# A nanobody against a DUF2017 family protein

The binder covers a largely helical surface of its target, a DUF2017 family protein from an Actinomycetota bacterium. Hydrophobic side chains lie between neighbouring helices, glutamines border them, and an acidic loop runs along one side.

Target sequence: MRRRRQSGPIESNDDGTYTLNLGEYEKEVLTSFTDQLKQLITGDADDPRVRRLFPVAYAQDEEANNEYQRFMREELVASRVAAIDQVTGFLSGHDPITAAELSGLMMTINGLRLVMGTLLDVTDDGAEPEFDDEDDPLAAQWQLYGWLGWFLEWIVDAQASD

Starting binder, a nanobody of 117 residues: QVQLVESGGGLVQAGDSLRLSCAASGRLPGPFYLGWFRQAPGKERERVASISWFERRTDYADSVKGRFTISRDNAKRTLYLQMNTLKPEDTAVYYCAADPGLLGVYWGQGTQVTVSS

The two are predicted to dock like this:
């Protein structure tokens, strides 16, 4: 029965566009974090917070990896900045977004999770530390990390449904 | 560069009230987590009160529940701590903190609160 709410943060429209079902609070948080991501990726190349965005290409050869990073970094940064700028633009409105804009959102959410994963020291098993004080700043960041993962799954599902 | 500035501290007597303020001196990305912390001489800094922006939750240390209230004024972009029924045990330097999420925590320089018996 379709009367019960089944929609999440992303709905596919018949014309191939997508509707974002985000409240103003979620838009404010995403806008703030995408602005911060932009500052990080356009800043210090050696910032450890962005290391997962620029993965090691040559794990056994530091010189080869440094050459890869120097050569390719400008293109990767430009691509992520372009996606971030699109996301900032459409988060401020209510219009449906295109498939290309949804892909930019996916790239941006993934970038946020990679930075947060570094900050939270996330391993492949994703185990969240226990907190004695639930308003510990790391607890709040873990909650956002989880929410972004949930949001990313919805984006991927929407793209797979065409 | 963003700087946080606390004000409103001072010397008061037990039972009095004070209101602390914290303002940013520049543009801060929408803070994800805001808090008041305090440090008494010879003790570690401890959380007093906090607001989680994402969850819109306020939390307090057990020692201040019912006496202290954290709040903010979005129009003035100012964080407050209303401290009622002050006790000598509340004597400390009070710091505000803002965590935008990714860029690291911004701390103020602190404001002294002294409660005489």
């Amino acid at each position: 029965m379709r009367r019960r709410r089944q929609s999440g943060p992303i709905e596919s429209n018949d014309d191939g566009t997508y509707t974002l079902n985000l409240g103003e609070y979620e838009k404010e948080v995403l806008t703030s974090f995408t602005d911060q991501l932009k500052q990080l990726i356009t800043g210090d190349a050696d910032d450890p917070r962005v290391r997962r965005l620029f993965p090691v290409a040559y794990a056994q050869d530091e010189e080869a990896n440094n050459e890869y990073q120097r050569f390719m970094r400008e293109e990767l940064v430009a691509s992520r900045v372009a996606a971030i700028d699109q996301v900032t633009g459409f988060l401020s409105g209510h219009d449906p977004i295109t498939a290309a804009e949804l892909s930019g959102l996916m790239m941006t959410i993934n970038g946020l999770r990679l930075v947060m994963g570094t900050l939270l020291d996330v391993t492949d098993d994703g185990a969240e530390p226990e907190f004695d004080d639930e308003d510990d700043p790391l607890a709040a960041q873990w909650q956002l990390y989880g929410w972004l993962g949930w949001f990313l799954e919805w984006i991927v599902d929407a793209q797979a449904s065409d | 560069q963003v700087q946080l500035v606390e004000s409103g501290g001072g010397l008061v007597q037990a039972g009095d009230s004070l209101r602390l303020s914290c303002a940013a001196s520049g543009r801060l990305p929408g803070p994800f987590y805001l808090g008041w912390f305090r440090q008494a001489p010879g003790k570690e800094r401890e959380r007093v009160a906090s607001i989680s922006w994402f969850e819109r939750r306020t939390d307090y240390a057990d020692s201040v529940k019912g006496r202290f209230t954290i709040s903010r004024d979005n129009a003035k972009r100012t964080l407050y701590l209303q401290m009622n029924t002050l006790k000598p045990e509340d004597t400390a330097v009070y710091y505000c903190a803002a965590d935008p999420g990714l860029l690291g925590v911004y701390w103020g320089q602190g404001t002294q609160v002294t409660v005489s018996s």

Residues are numbered sequentially along each chain, not by an antibody scheme. All structures and outcomes here are computed predictions, plausible but untested by experiment.

At the start, the binder's CDR3 loop gathers around target Gln36, CDR1 sets Phe32 between the helices, and CDR2 lies near target Tyr25 and the acidic loop. Changes are always to the binder. Each variant is compared with the reference, the best design so far.

## CDR3 beside target Gln36

What happens with Pro100Gln in CDR3? It is predicted to weaken binding. Pro100 rests against target Gln36 and hydrogen-bonds to it through the backbone, but with glutamine the model cannot place the binder reliably. Proline may help hold this loop in shape, a job that a flexible polar side chain would do less well.

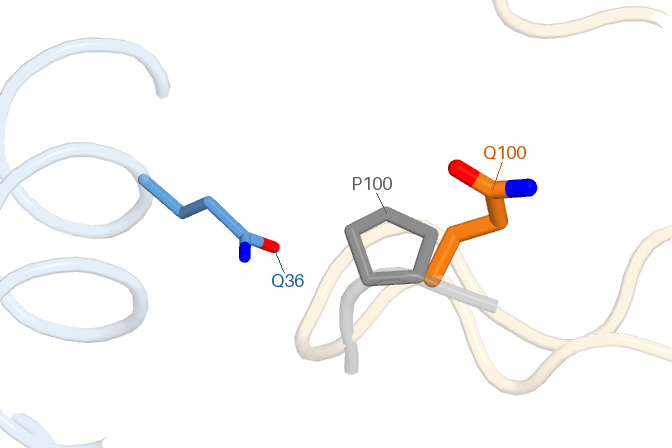
Pro100Gln beside target Gln36, with the old side chain in gray, the new one in orange and the target in blue. Throughout, dashed lines are the polar contacts of just the one model drawn; the text counts only contacts that most of the models share.

And if the same position turns acidic, in Glu55Val + Pro100Asp? The modelled interface deteriorates sharply. Glu55 in CDR2 only grazes target Gln143, while Pro100 sits against target Gln36, and the variant has no dependable binding geometry. A charge at position 100 may be unwelcome, though the two changes cannot be judged separately.

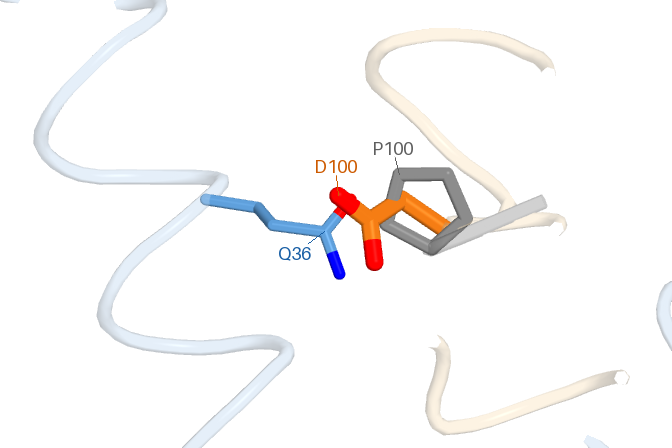
Pro100Asp beside target Gln36.

How does Leu103Thr fare, farther along CDR3? It comes out behind in the prediction. Threonine keeps the backbone hydrogen bond to target Gln36 and adds another hydrogen bond there. However, it no longer reaches target Gln39, and the neighbouring binder Leu102 loses touch with target Leu40. The added bond apparently cannot repay the lost packing.

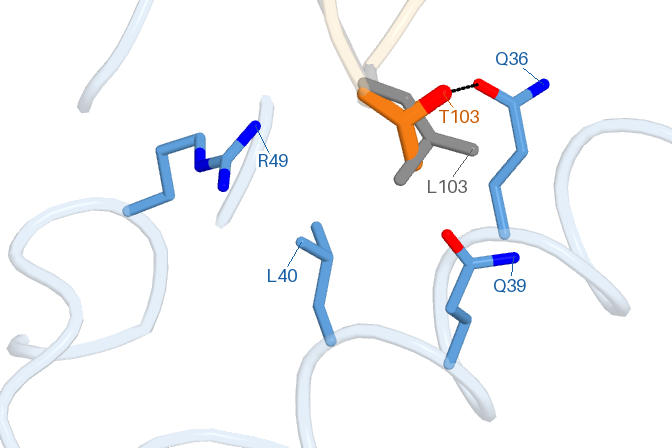
Leu103Thr with target Gln36, Gln39, Leu40 and Arg49.

## The acidic loop and the hydrophobic centre

What does Ser50Arg + Ser52Ile do in CDR2? The pair is predicted to be harmless but no real help, so the reference stays. Ser50 hydrogen-bonds to target Asp135, whereas arginine merely brushes target Glu134 and Asp136. Isoleucine gives up Ser52's faint contact with target Ala140. Placing a positive charge near acidic residues does not guarantee a salt bridge.

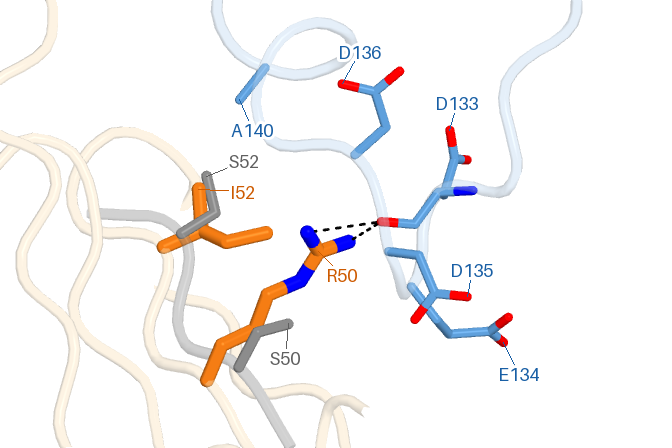
Ser50Arg + Ser52Ile near target Asp133 to Asp136 and Ala140.

What follows from Phe32Glu + Leu103Pro, in CDR1 and CDR3? Together they are predicted to destabilize the complex severely, leaving its arrangement uncertain. In the reference, Phe32 nestles among target Phe33, Ala140, Gln141 and Leu144, a greasy setting ill suited to a carboxylate. Proline at 103 has no backbone NH and could disturb the hydrogen bond to target Gln36. Either change might be responsible.

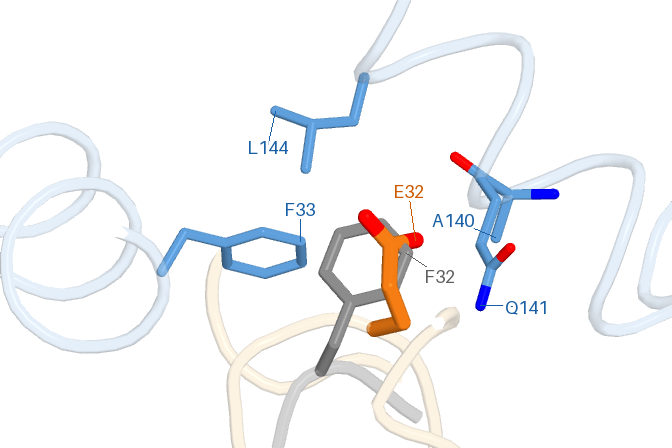
Phe32Glu, laid onto the earlier design's pose, with target Phe33, Ala140, Gln141 and Leu144.

## The three loops across the helices

What about Pro29Tyr in CDR1? It is predicted to strengthen binding and becomes the reference. Pro29 leans on target Gln36, yet the tyrosine finds no lasting partner. Instead, binder Arg27 gains a hydrogen bond to target Gln39 and binder Pro31 meets target Glu28 and Val29, while some other contacts lapse. The benefit may come from letting the loop resettle.

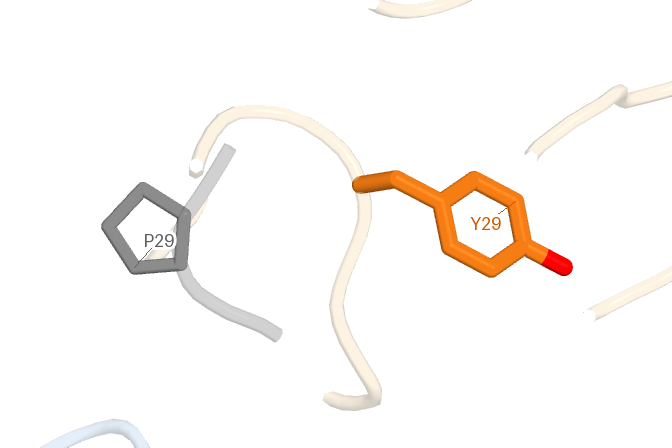
Pro29Tyr, with the old binder laid onto the new pose and no target residue close enough to be drawn.

What happens when all three loops change, in Gly30Ile + Trp53Val + Pro100Leu + Gly101Ala? The modelled interface improves, and all four are carried forward. Where Gly30 had no persistent contact, Ile30 lies against target Tyr25, Glu28 and Val29, and its backbone bonds to target Ser32. Trp53 had reached target Val29, Ala140, Gln143, Leu144 and Trp147, while the smaller valine sits by target Tyr25, Glu26 and Val29.

In CDR3, Leu100 preserves the backbone bond to target Gln36, so proline is not indispensable. Ala101 trades glycine's backbone bond to target Gln141 for contact with target Phe33. The whole binder shifts, and its Tyr29 now touches target Asp35 and Gln36 and hydrogen-bonds to Gln39. A better hydrophobic fit is a plausible explanation, but no single change can claim the credit.

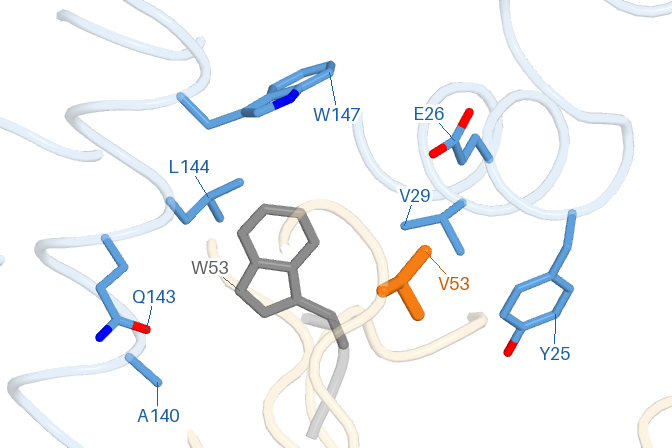
Trp53Val with target Tyr25, Glu26, Val29, Ala140, Gln143, Leu144 and Trp147.

## Around target Gln141 and the neighbouring helices

Where does Ser52Asn + Asp99Leu, in CDR2 and CDR3, stand against this reference? It falls behind in the prediction. Asn52 hydrogen-bonds to target Gln143, where serine had no regular partner. Leu99 touches target Ala140 and Gln141 but cannot reproduce aspartate's hydrogen bond to Gln141. That loss may outweigh the gain.

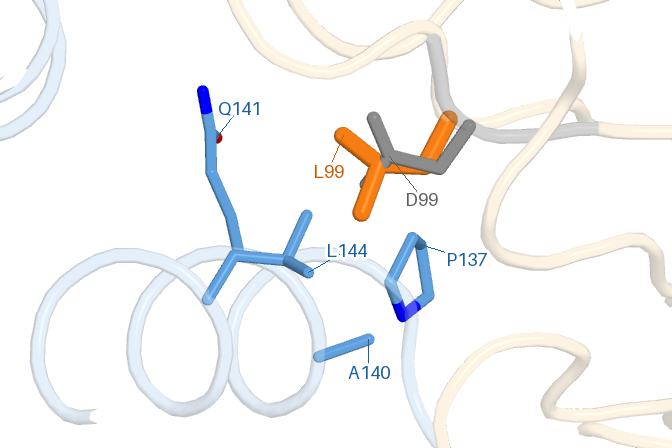
Asp99Leu with target Pro137, Ala140, Gln141 and Leu144.

And with a different companion, in Phe32Leu + Asp99Leu? Binding is predicted to weaken greatly. Leu32 touches the same target residues as phenylalanine, though it may fill the space less fully. Leu99 lies against target Pro137 and Gln141, again without the hydrogen bond. This pair cannot tell us what losing the aromatic ring costs by itself.

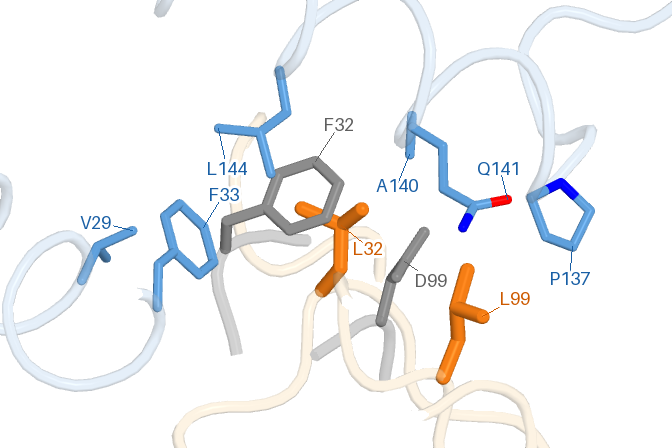
Phe32Leu + Asp99Leu with target Val29, Phe33, Pro137, Ala140, Gln141 and Leu144.

What comes of Tyr29Asp + Phe32Val + Leu102Asn + Gly104Asn, spread over CDR1 and CDR3? The set is predicted to be very harmful, and no trustworthy placement emerges. In the reference, Leu102 sits among target Leu37, Leu40, Leu112, Val115 and Met116, a hydrophobic pocket that offers an asparagine little. Valine shrinks the anchor at 32, and aspartate replaces a tyrosine lying beside the acidic target Asp35. Gly104 only skims target Gln141. With so many likely penalties, the blame cannot be divided.

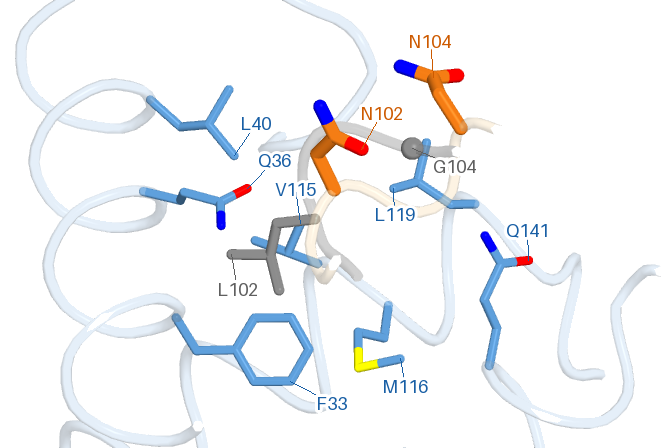
Leu102Asn + Gly104Asn with target Phe33, Gln36, Leu40, Val115, Met116, Leu119 and Gln141.

How does the surface near target Tyr25 take Ile30Phe + Val53Ile + Phe54Trp + Arg56Gln, in CDR1 and CDR2? The modelled interface deteriorates markedly. Phe30 keeps isoleucine's contacts, but Ile53 retains only target Tyr25. Phe54 had spanned target Glu26, Val29, Leu30, Phe33, Leu144 and Trp147, and tryptophan here reaches just Trp147. Gln56 touches target Tyr25 but forfeits arginine's salt bridge to target Glu26. Three enlarged side chains may crowd one another, and the lost charge may add to the cost.

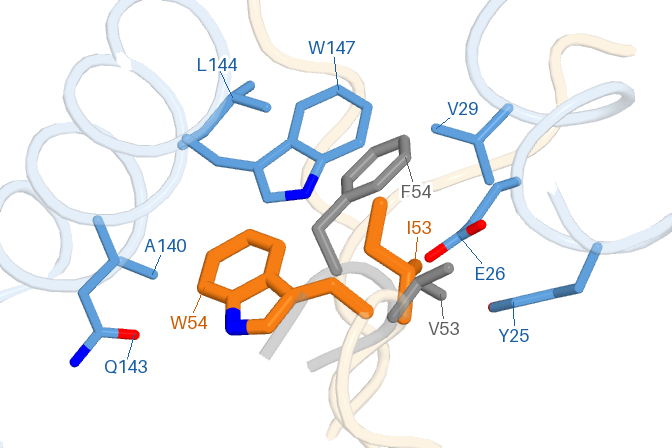
Phe54Trp + Val53Ile with target Tyr25, Glu26, Val29, Ala140, Gln143, Leu144 and Trp147.

What does Asp99Leu do alone? It is predicted to destabilize the complex substantially. Leucine still touches target Gln141, but the hydrogen bond is gone, and binder Val53 and Trp107 lose contact with target Glu26 and Pro137, respectively. Aspartate's polar link therefore seems important. This change could also account for both earlier setbacks that included it.

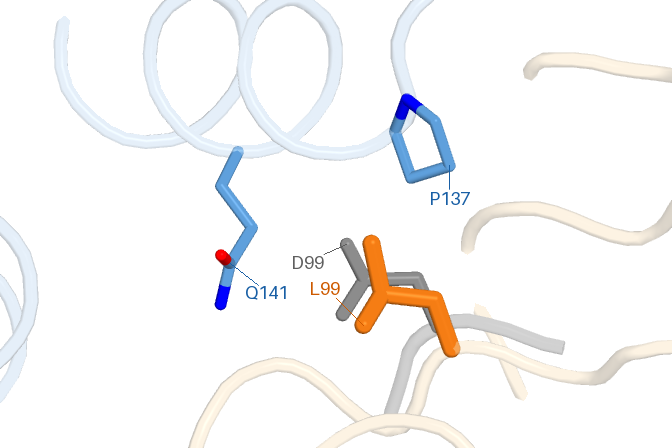
Asp99Leu with target Pro137 and Gln141.

## The edges of CDR1 and CDR2

What is the effect of Tyr29Ala in CDR1? It comes out far behind in the prediction. Alanine still meets target Gln36 but loses the contact with target Asp35 and the hydrogen bond to Gln39. Next door, binder Ile30 parts from target Tyr25 and Val29. Although the tyrosine had no partner when it arrived, in the shifted pose it appears to brace the loop.

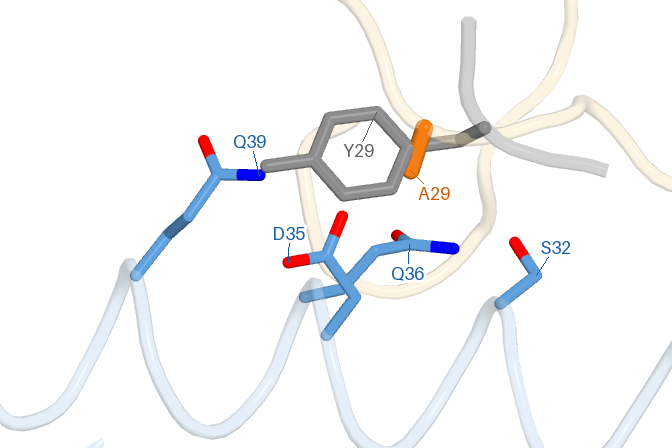
Tyr29Ala with target Ser32, Asp35, Gln36 and Gln39.

How does Leu28Ser + Ser52Asn, in CDR1 and CDR2, compare? The pair is predicted to be helpful and becomes the reference. Neither leucine nor serine at 28 holds onto the target, while Asn52 again forms the hydrogen bond to target Gln143 that Ser52 lacked. Binder Pro31 gains a backbone bond to target Tyr25, and binder Tyr33 engages target Pro137 and the backbone of Asp135.

Asn52 is a likely contributor, since Asp99Leu did less predicted harm with it than alone. A role for Ser28 remains possible.

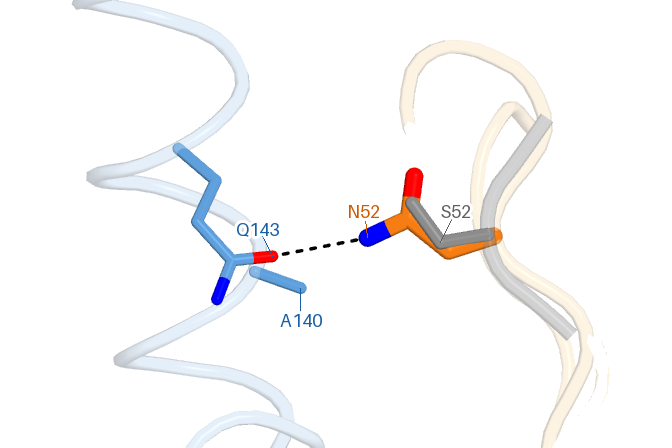
Ser52Asn with target Ala140 and Gln143.

What happens when these two loops gain charges, in Tyr33Arg + Asn52Asp? The variant is predicted to weaken binding. Arg33 forms a salt bridge with target Asp132 and touches Phe131, but abandons tyrosine's contacts with target Asp135 and Pro137. Asp52 loses the bond to target Gln143 and only brushes Ala140. Binder Ile30 and Pro31 also let go of target Tyr25, so the new salt bridge may come at the expense of the wider fit.

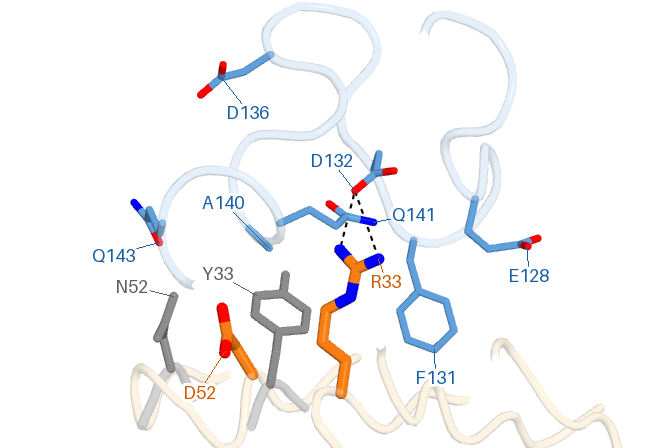
Tyr33Arg + Asn52Asp with target Glu128, Phe131, Asp132, Asp136, Ala140, Gln141 and Gln143.

What does Phe54Trp do by itself in CDR2? Predicted binding is essentially unchanged, and the reference stays. Tryptophan keeps most of phenylalanine's contacts and adds a backbone bond to target Tyr25, but loses target Phe33, while binder Ile30 slips from target Tyr25 and Val29. Gains and losses seem to cancel. The larger ring alone is thus unlikely to explain the earlier setback that included it, although the reference has since changed.

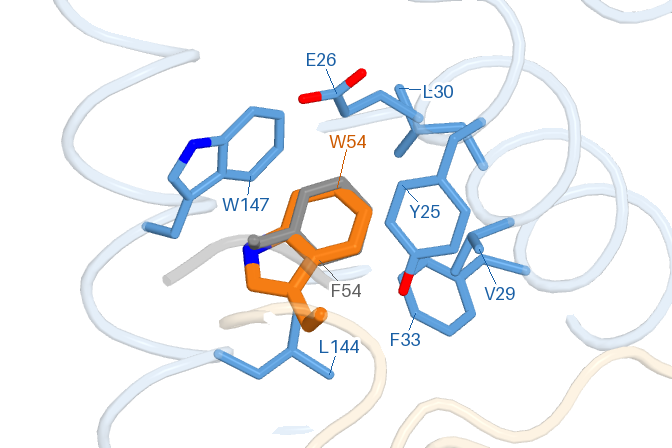
Phe54Trp with target Tyr25, Glu26, Val29, Leu30, Phe33, Leu144 and Trp147.

## The whole interface

The best design overall carries Leu28Ser + Pro29Tyr + Gly30Ile + Ser52Asn + Trp53Val + Pro100Leu + Gly101Ala. It comes out far ahead of the start in the prediction, and its interface is modelled with confidence.

Final sequence: QVQLVESGGGLVQAGDSLRLSCAASGRSYIPFYLGWFRQAPGKERERVASINVFERRTDYADSVKGRFTISRDNAKRTLYLQMNTLKPEDTAVYYCAADLALLGVYWGQGTQVTVSS

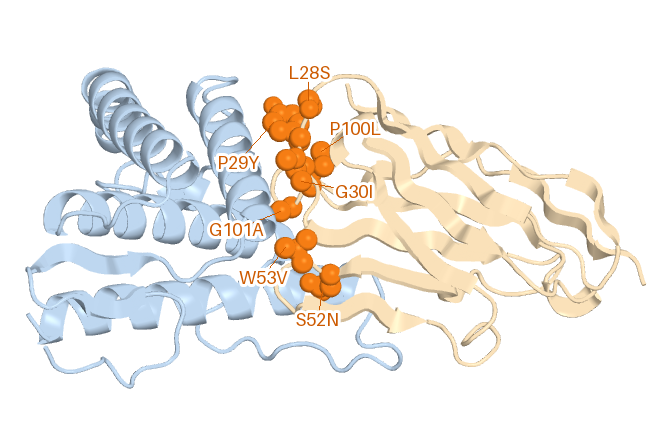
The final complex, with the target in pale blue, the binder in pale orange and the side chains that differ from the start as orange spheres.

Against this target, the predictions favor a hydrophobic centre. Binder Phe32 sits between target Phe33 and Leu144, an aromatic ring at 54 reaches target Leu30 and Trp147, and binder Leu102 occupies the pocket around target Leu40 and Val115. Binder Ile30, Val53, Ala101 and Leu103 extend this nonpolar surface, though only Leu103 was examined alone.

Around that centre, they favor well-placed polar partners. The clearest cases are binder Asp99 for target Gln141 and binder Tyr29 for target Gln39, with Asn52 for target Gln143 as a probable third. The CDR3 backbone should keep its hydrogen bonds to target Gln36, and binder Arg47, Arg56 and Arg57 complement target Asp133, Glu26 and Asp135, respectively.

The predictions argue against leucine at 99, a small side chain at 29 and polar replacements at 100 or 103. With less certainty, they also discourage smaller or polar residues at 32 and 102, and enlarging several side chains near target Tyr25 at once. Extra arginines near the acidic loop bring no predicted gain in the combinations tried, and a new bond seems worthwhile only when the surrounding fit survives.